Client: The target is a bacterial 4-vinyl reductase 4VR domain-containing protein.

Target sequence: MKDPTVAATTDIASGKRIDISNALSIIRPKLGDQAGVALYRLLRLVALEDIIGRGAGATAYVAGKKLGQNLGITKLEQFLELCSAISLGIVEVPVLTSSRIYVDVYECVTCSGMAPVGRTLCQFEAGIVAGVVQAIVGKPTKAKEMTCIGGLGHDSCGVEVLM

Starting minibinder: QKITAEELLEEVLKFFKEEFKFDEEDQEFSKDLYENDFGGEDNVDEEDIDSLVPYFVALGKESDDYEYDEEEAKEKIYDKLKELLNEQ

Structure prediction before any mutation:
């Protein structure tokens, strides 16, 4: 016998998630559909870090991975097109084999132009890469940041995916 | 008892291996991600628990689904961190 009062808790547990396509429905007649990089960075690197604390990087990675899995991307070319459309960075894929993918992000939205802080900063992007690749290949992936512009002073934010 | 961030990670990874059956690859990935956020010589104490629980829950999600129940893991990780940090 199902309990009618328990049905209300299942709505709470599932939450009221924002659909990705609705989130990307943008009407800004005067300002256009772009936002400043500073706004993004204040949210990602300052505000959320103040609330989450020293676990913010790992949280950003997981959040990025969940997002990447849910983008509906089935081919790597679609991912590159999305990155260009949302100005995530200038994305190149110098290594693409059955066991290894390496993605370089230049002018990374998160960190390009920052003075190096001594740690990698692009966990959200690494997560997205892992999630997209996992959706494409159909098996678990992990992505490791190998280089970072604003984190470590490198020329790119490089991410290695092992499958 | 106060411990360094590095010492805390070692104890948590032992716990993950025993309780959640993390393999060596999962542990190495978790260590790399953790060390990016925490200096190894930094002290960690009970004031950090509220941020550390969601952090280690997030790391556990990167396992290959070794019987990981997120709500059960959250409770066990919280209890373990209180033990390691002498929360009282």
């Amino acid at each position: 016998m199902k309990d009618p009062t328990v049905a209300a808790t299942t709505d709470i547990a599932s939450g009221k998630r924002i659909d990705i396509s609705n989130a990307l429905s943008i009407i800004r007649p005067k300002l256009g559909d772009q936002a400043g990089v500073a706004l993004y960075r204040l949210l990602r690197l300052v505000a959320l870090e103040d609330i989450i604390g020293r676990g913010a990087g790992a949280t950003a990675y997981v959040a990025g991975k969940k997002l990447g899995q849910n983008l509906g991307i089935t081919k790597l070319e679609q991912f590159l097109e999305l990155c260009s459309a949302i100005s995530l960075g200038i994305v190149e894929v110098p290594v693409l084999t059955s066991s290894r993918i390496y993605v370089d992000v230049y002018e990374c939205v998160t960190c390009s132009g920052m003075a190096p802080v001594g740690r990698t900063l692009c966990q959200f992007e690494a997560g997205i890469v892992a999630g997209v690749v996992q959706a494409i290949v159909g098996k678990p992936t992990k992505a490791k940041e190998m280089t970072c512009i604003g984190g470590l002073g490198h020329d790119s934010c490089g991410v290695e995916v092992l499958m | 008892q106060k411990i360094t961030a590095e010492e805390l990670l070692e104890e948590v990874l032992k716990f993950f291996k025993e309780e959640f059956k993390f393999d060596e690859e999962d542990q190495e990935f978790s260590k790399d991600l953790y060390e990016n956020d925490f200096g190894g010589e930094d002290n960690v104490d009970e004031e950090d628990i509220d941020s550390l629980v969601p952090y280690f829950v997030a790391l556990g999600k990167e396992s290959d689904d070794y019987e990981y129940d997120e709500e059960e893991a959250k409770e066990k990780i919280y209890d373990k961190l209180k033990e390691l940090l002498n929360e009282q």

Consultant: All structures and binding effects here are computed rather than measured, so they may be mistaken.

Client: What does L33M+Y55F do? Binder L33, in helix 2, and Y55, in helix 3, both rest against target A58.

Consultant: The pair is predicted to stabilize the complex and becomes the baseline. M33 reaches target Y61 as well as A58, and F55 covers target G55 and A58, although binder D37 loses its hydrogen bonds to the target backbone. Flexible methionine and a ring without a hydroxyl may suit this nonpolar patch, but their contributions can't be separated.

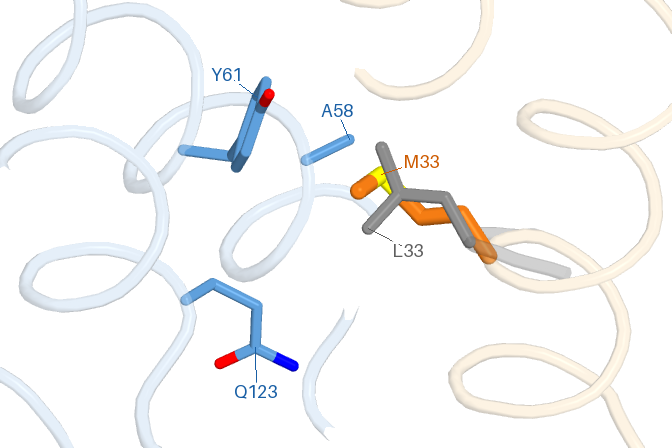
L33M beside target A58, Y61 and Q123, with the old side chain gray, the new one orange and target residues blue. Only one of the repeated predictions is pictured each time, with dashes for its possible hydrogen bonds; a bond that most other predictions lack is treated as absent in the text.

Client: And F38W? Binder F38, in helix 2, lies against target R54.

Consultant: This design is predicted to bind more tightly, so W38 stays. It still meets R54, and its larger ring probably offers arginine a broader face. Binder E41 also settles against R54, and binder E62 gains a salt bridge to target K142.

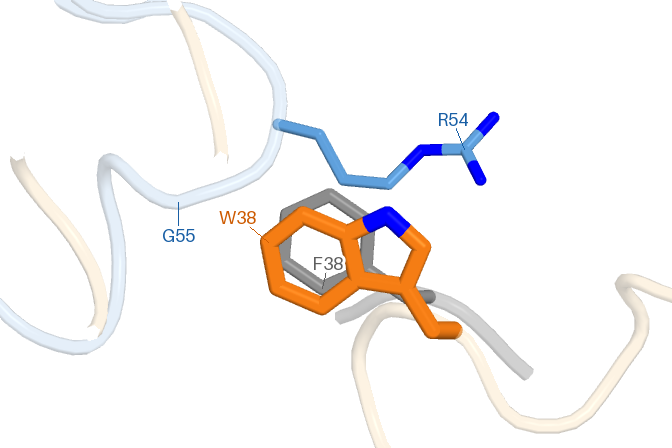
F38W with target R54 and G55.

Client: What about A58N, in helix 3? The binder's A58 touches the target's own A58.

Consultant: It is predicted to be harmful. N58 hydrogen-bonds to target T59 and touches V62, but binder P54 and K61 lose their packing on target I52 and V62. The larger, polar side chain may disturb how helix 3 sits.

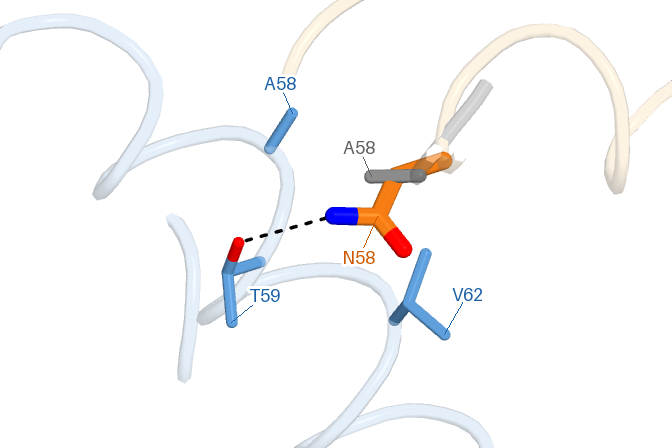
A58N with target A58, T59 and V62.

Client: How does D26Y+F29G fare? In helix 2, binder D26 forms a salt bridge with target K142, and F29 leans on target Y61 and K142.

Consultant: The design is far less likely to bind, by the model, which finds no reliable arrangement for the complex. Losing a charge pair and an aromatic ring together is a plausible cause, though neither edit is isolated.

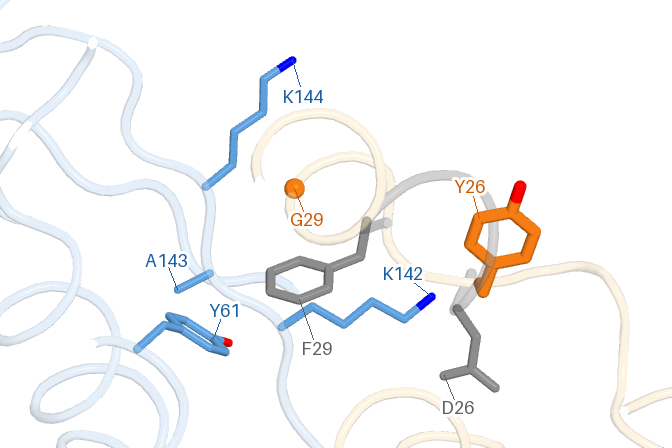
D26Y+F29G with target Y61, K142, A143 and K144.

Client: What happens with E25D? Binder E25, also in helix 2, rests on target K142.

Consultant: Predicted binding is essentially unchanged, and the baseline stands. The shorter D25 only grazes K142, suggesting that this contact matters little.

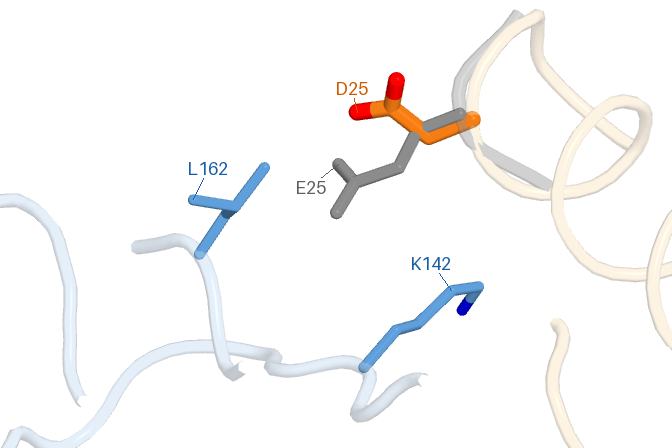
E25D near target K142 and L162.

Client: And F22Y+E41Y, both in binder loops? F22 has no lasting target contact, while E41 lies along target R54 and forms a salt bridge with it.

Consultant: Together they are predicted to diminish binding. Y22 stays off the target, and Y41 packs against R54 with a hydrogen bond replacing the salt bridge. Binder S51 loses its hydrogen bond to the R54 backbone, and binder E62 its bridge to target K142. The bulky ring may shift its neighbors, but F22Y could also contribute.

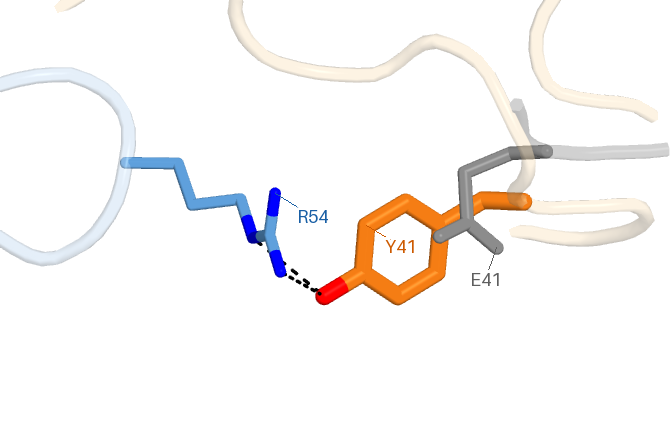
E41Y with target R54.

Client: What about N36S? Binder N36, in helix 2, nestles against target R119 and T120, hydrogen-bonding to both the side chain and backbone of T120.

Consultant: This is predicted to destabilize the complex severely. S36 keeps the side-chain bond but loses the backbone bond and the packing. Serine seems too short to replace an amide that can both donate and accept hydrogen bonds across this gap.

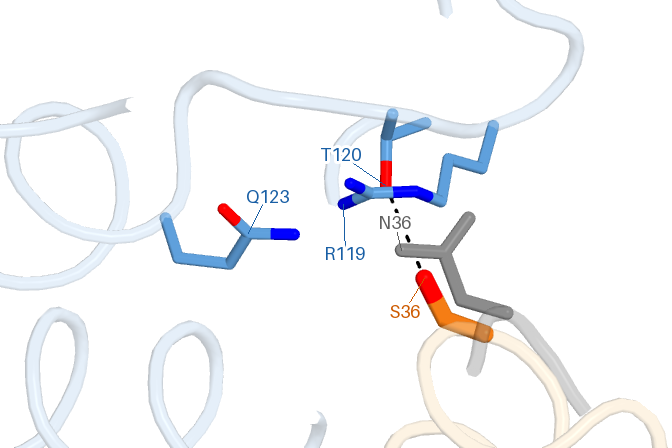
N36S with target R119, T120 and Q123.

Client: How about E25D+D26G? Both original binder residues contact target K142, D26 through its salt bridge.

Consultant: The design is predicted to bind more weakly. Both replacements hardly reach K142. Since E25D alone is predicted to be harmless, D26G is the likely cause: it removes the charge pair, and glycine may also loosen the helix.

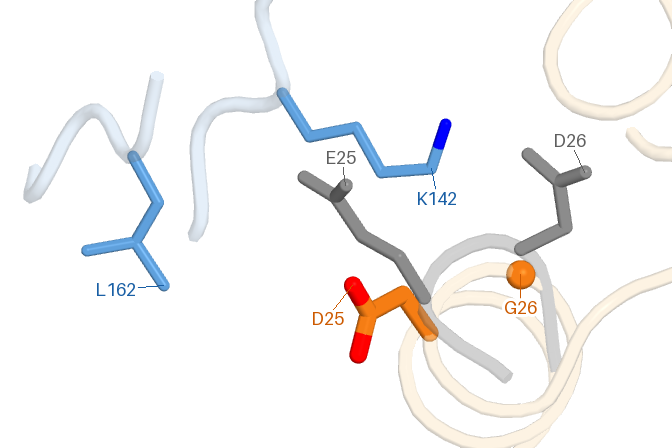
E25D+D26G near target K142 and L162.

Client: What does P54S+F55Y do in helix 3? Binder P54 sits on target I52, and F55 on target G55 and A58.

Consultant: It is predicted to be very harmful. Y55 keeps the same partners, but S54 only brushes target I52 and T59, and binder E41 and S51 lose interactions with target R54. Proline's rigid, nonpolar ring may help seat this helix, though the edit also undoes Y55F, so the blame may be shared.

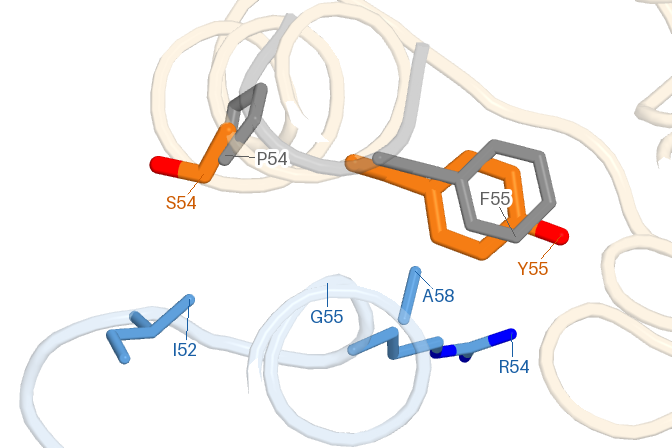
P54S+F55Y with target I52, R54, G55 and A58.

Client: And E25S+E41V? Binder E25 touches target K142, and E41 has its packing and salt bridge with target R54.

Consultant: These edits are predicted to boost binding, and both join the baseline. S25 scarcely touches K142, while V41 packs on R54 without a salt bridge. Binder D37 gains a backbone hydrogen bond to R54, and binder S51 bonds to the backbone of target I52. A compact residue at 41 may let this region settle closer, but neither edit is tested alone.

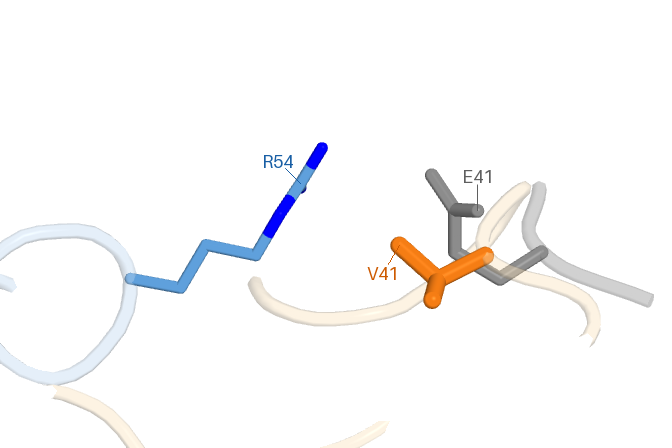
E41V with target R54.

Client: What about S51N, in helix 3? Binder S51 hydrogen-bonds to the backbone of target I52 and R54, and fits against G53 and R54.

Consultant: Binding is predicted to be much weaker. N51 makes only glancing contact with target I52 through G55, and those hydrogen bonds disappear. A small hydroxyl can probably tuck against this backbone where a longer amide cannot.

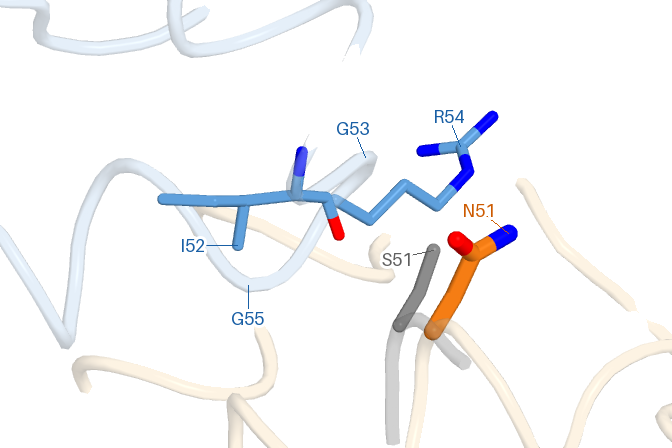
S51N with target I52, G53, R54 and G55.

Client: How does F29Y fare? Binder F29 packs against target Y61 and K142.

Consultant: The edit is predicted to destabilize the complex greatly. Y29 keeps both partners, while binder S51 loses its bond to target I52 and binder E62 its packing on target K65. The contacts don't really explain so large an effect; perhaps the added hydroxyl is crowded or buried without a partner.

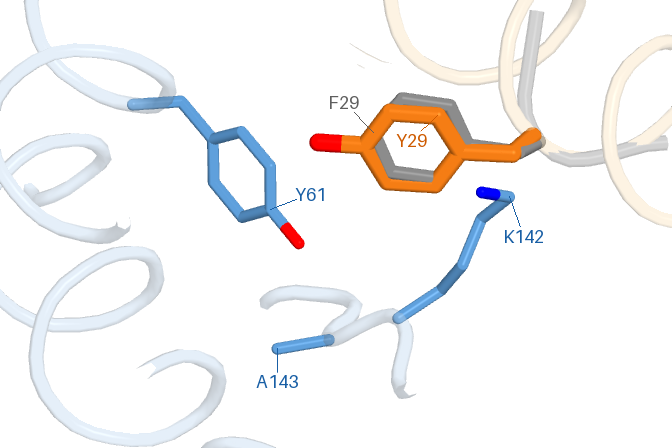
F29Y with target Y61, K142 and A143.

Client: And V41K? Binder V41 rests on target R54.

Consultant: It is predicted to be harmless but no help, so V41 stays. K41 also packs on R54, presumably through its hydrocarbon stem. With even a positive charge tolerated, this position seems not to need a salt bridge.

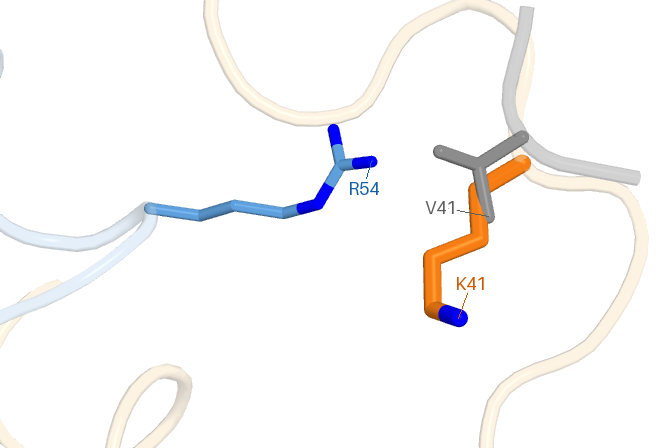
V41K with target R54.

Client: What about D26E+S51Y? Binder D26 pairs with target K142, and S51 bonds to the backbone of target I52 and R54.

Consultant: By the model, this design is much less likely to bind, and no trustworthy placement emerges. Tyrosine probably cannot fit where even asparagine fares badly, although the longer acid at 26 may also matter.

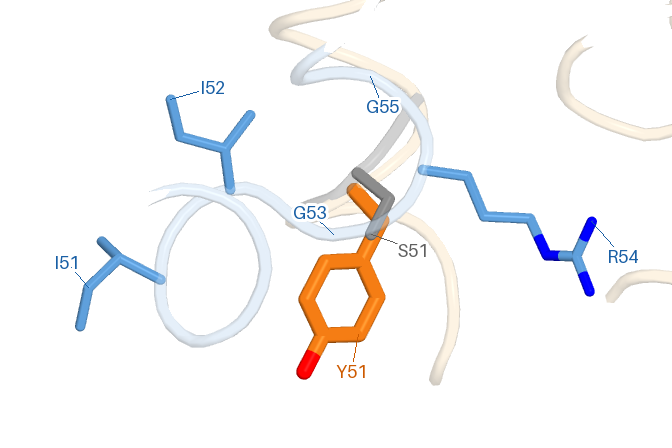
S51Y with target I51, I52, G53, R54 and G55.

Client: What does G40D+E62D do? Binder G40, in a loop, has no steady partner. E62, in helix 3, packs on target K65 and forms salt bridges with K65 and K142.

Consultant: The combination is predicted to be helpful and becomes the baseline. D40 adds a salt bridge to target R54. D62 keeps its bridges, trading the K65 packing for a backbone hydrogen bond to K142. Both acids appear well placed against positive residues, though either edit might account for the gain.

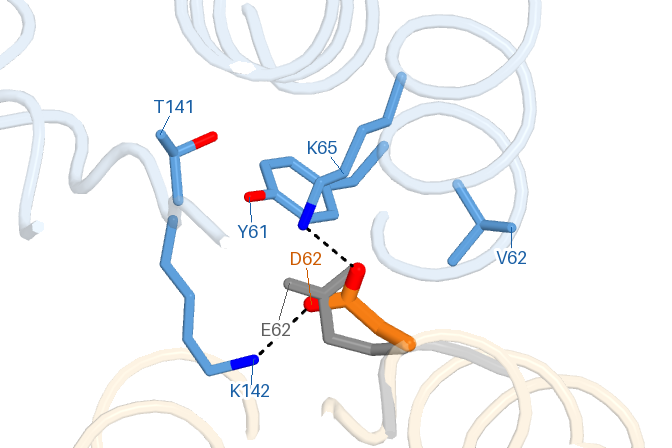
E62D with target Y61, V62, K65, T141 and K142.

Client: And A58M+D64E? Binder A58 touches target A58 and V62, while D64, in a loop, rests on target P140.

Consultant: They are predicted to diminish binding sharply. M58 adds contact with target T59, but E64 leaves P140 and just skims target K65 and Q134. Binder S51 also stops packing on target R54. As with asparagine, a larger residue at 58 may displace helix 3, although D64E could share responsibility.

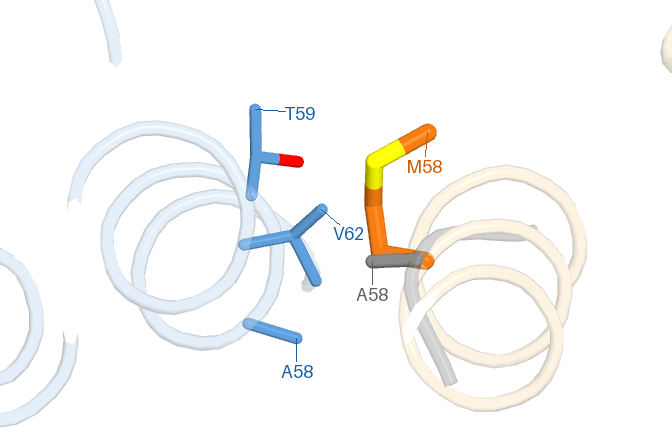
A58M with target A58, T59 and V62.

Client: Which design is best overall?

Consultant: The one carrying E25S+L33M+F38W+G40D+E41V+Y55F+E62D. It is predicted to bind far more tightly than the start, and the model is confident in its interface.

Final sequence: QKITAEELLEEVLKFFKEEFKFDESDQEFSKDMYENDWGDVDNVDEEDIDSLVPFFVALGKDSDDYEYDEEEAKEKIYDKLKELLNEQ

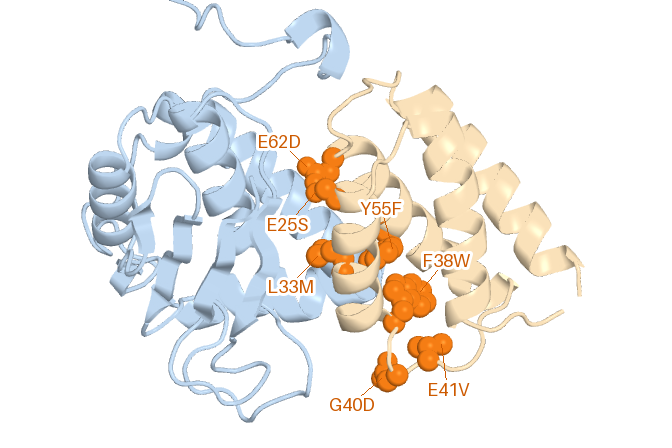
The whole final complex, with the target pale blue, the binder pale orange and side chains that differ from the start as orange spheres.

Client: What does this target want from a binder?

Consultant: The predictions favor a nonpolar center with well-placed acids around it. Binder F29, M33, P54, F55 and A58 cover target I52, G55, A58, Y61 and V62, while W38 lies against target R54. Binder D26 and D62 pair with target K142, D62 also with K65, and D40 with R54. Binder D32 and D37 bridge to target K144 and R119, though neither is varied.

They also favor hydrogen-bonding groups of the right length: asparagine at binder 36 for target T120, and serine at 51 for the backbone around target I52. Binder positions 25 and 41 are more forgiving.

The edits to avoid, by these predictions, are enlarging binder S51 or A58, shortening N36, adding a hydroxyl to F29 and removing the acid at 26. Replacing P54 or F29 with a small residue also looks risky, though that evidence comes only from paired edits.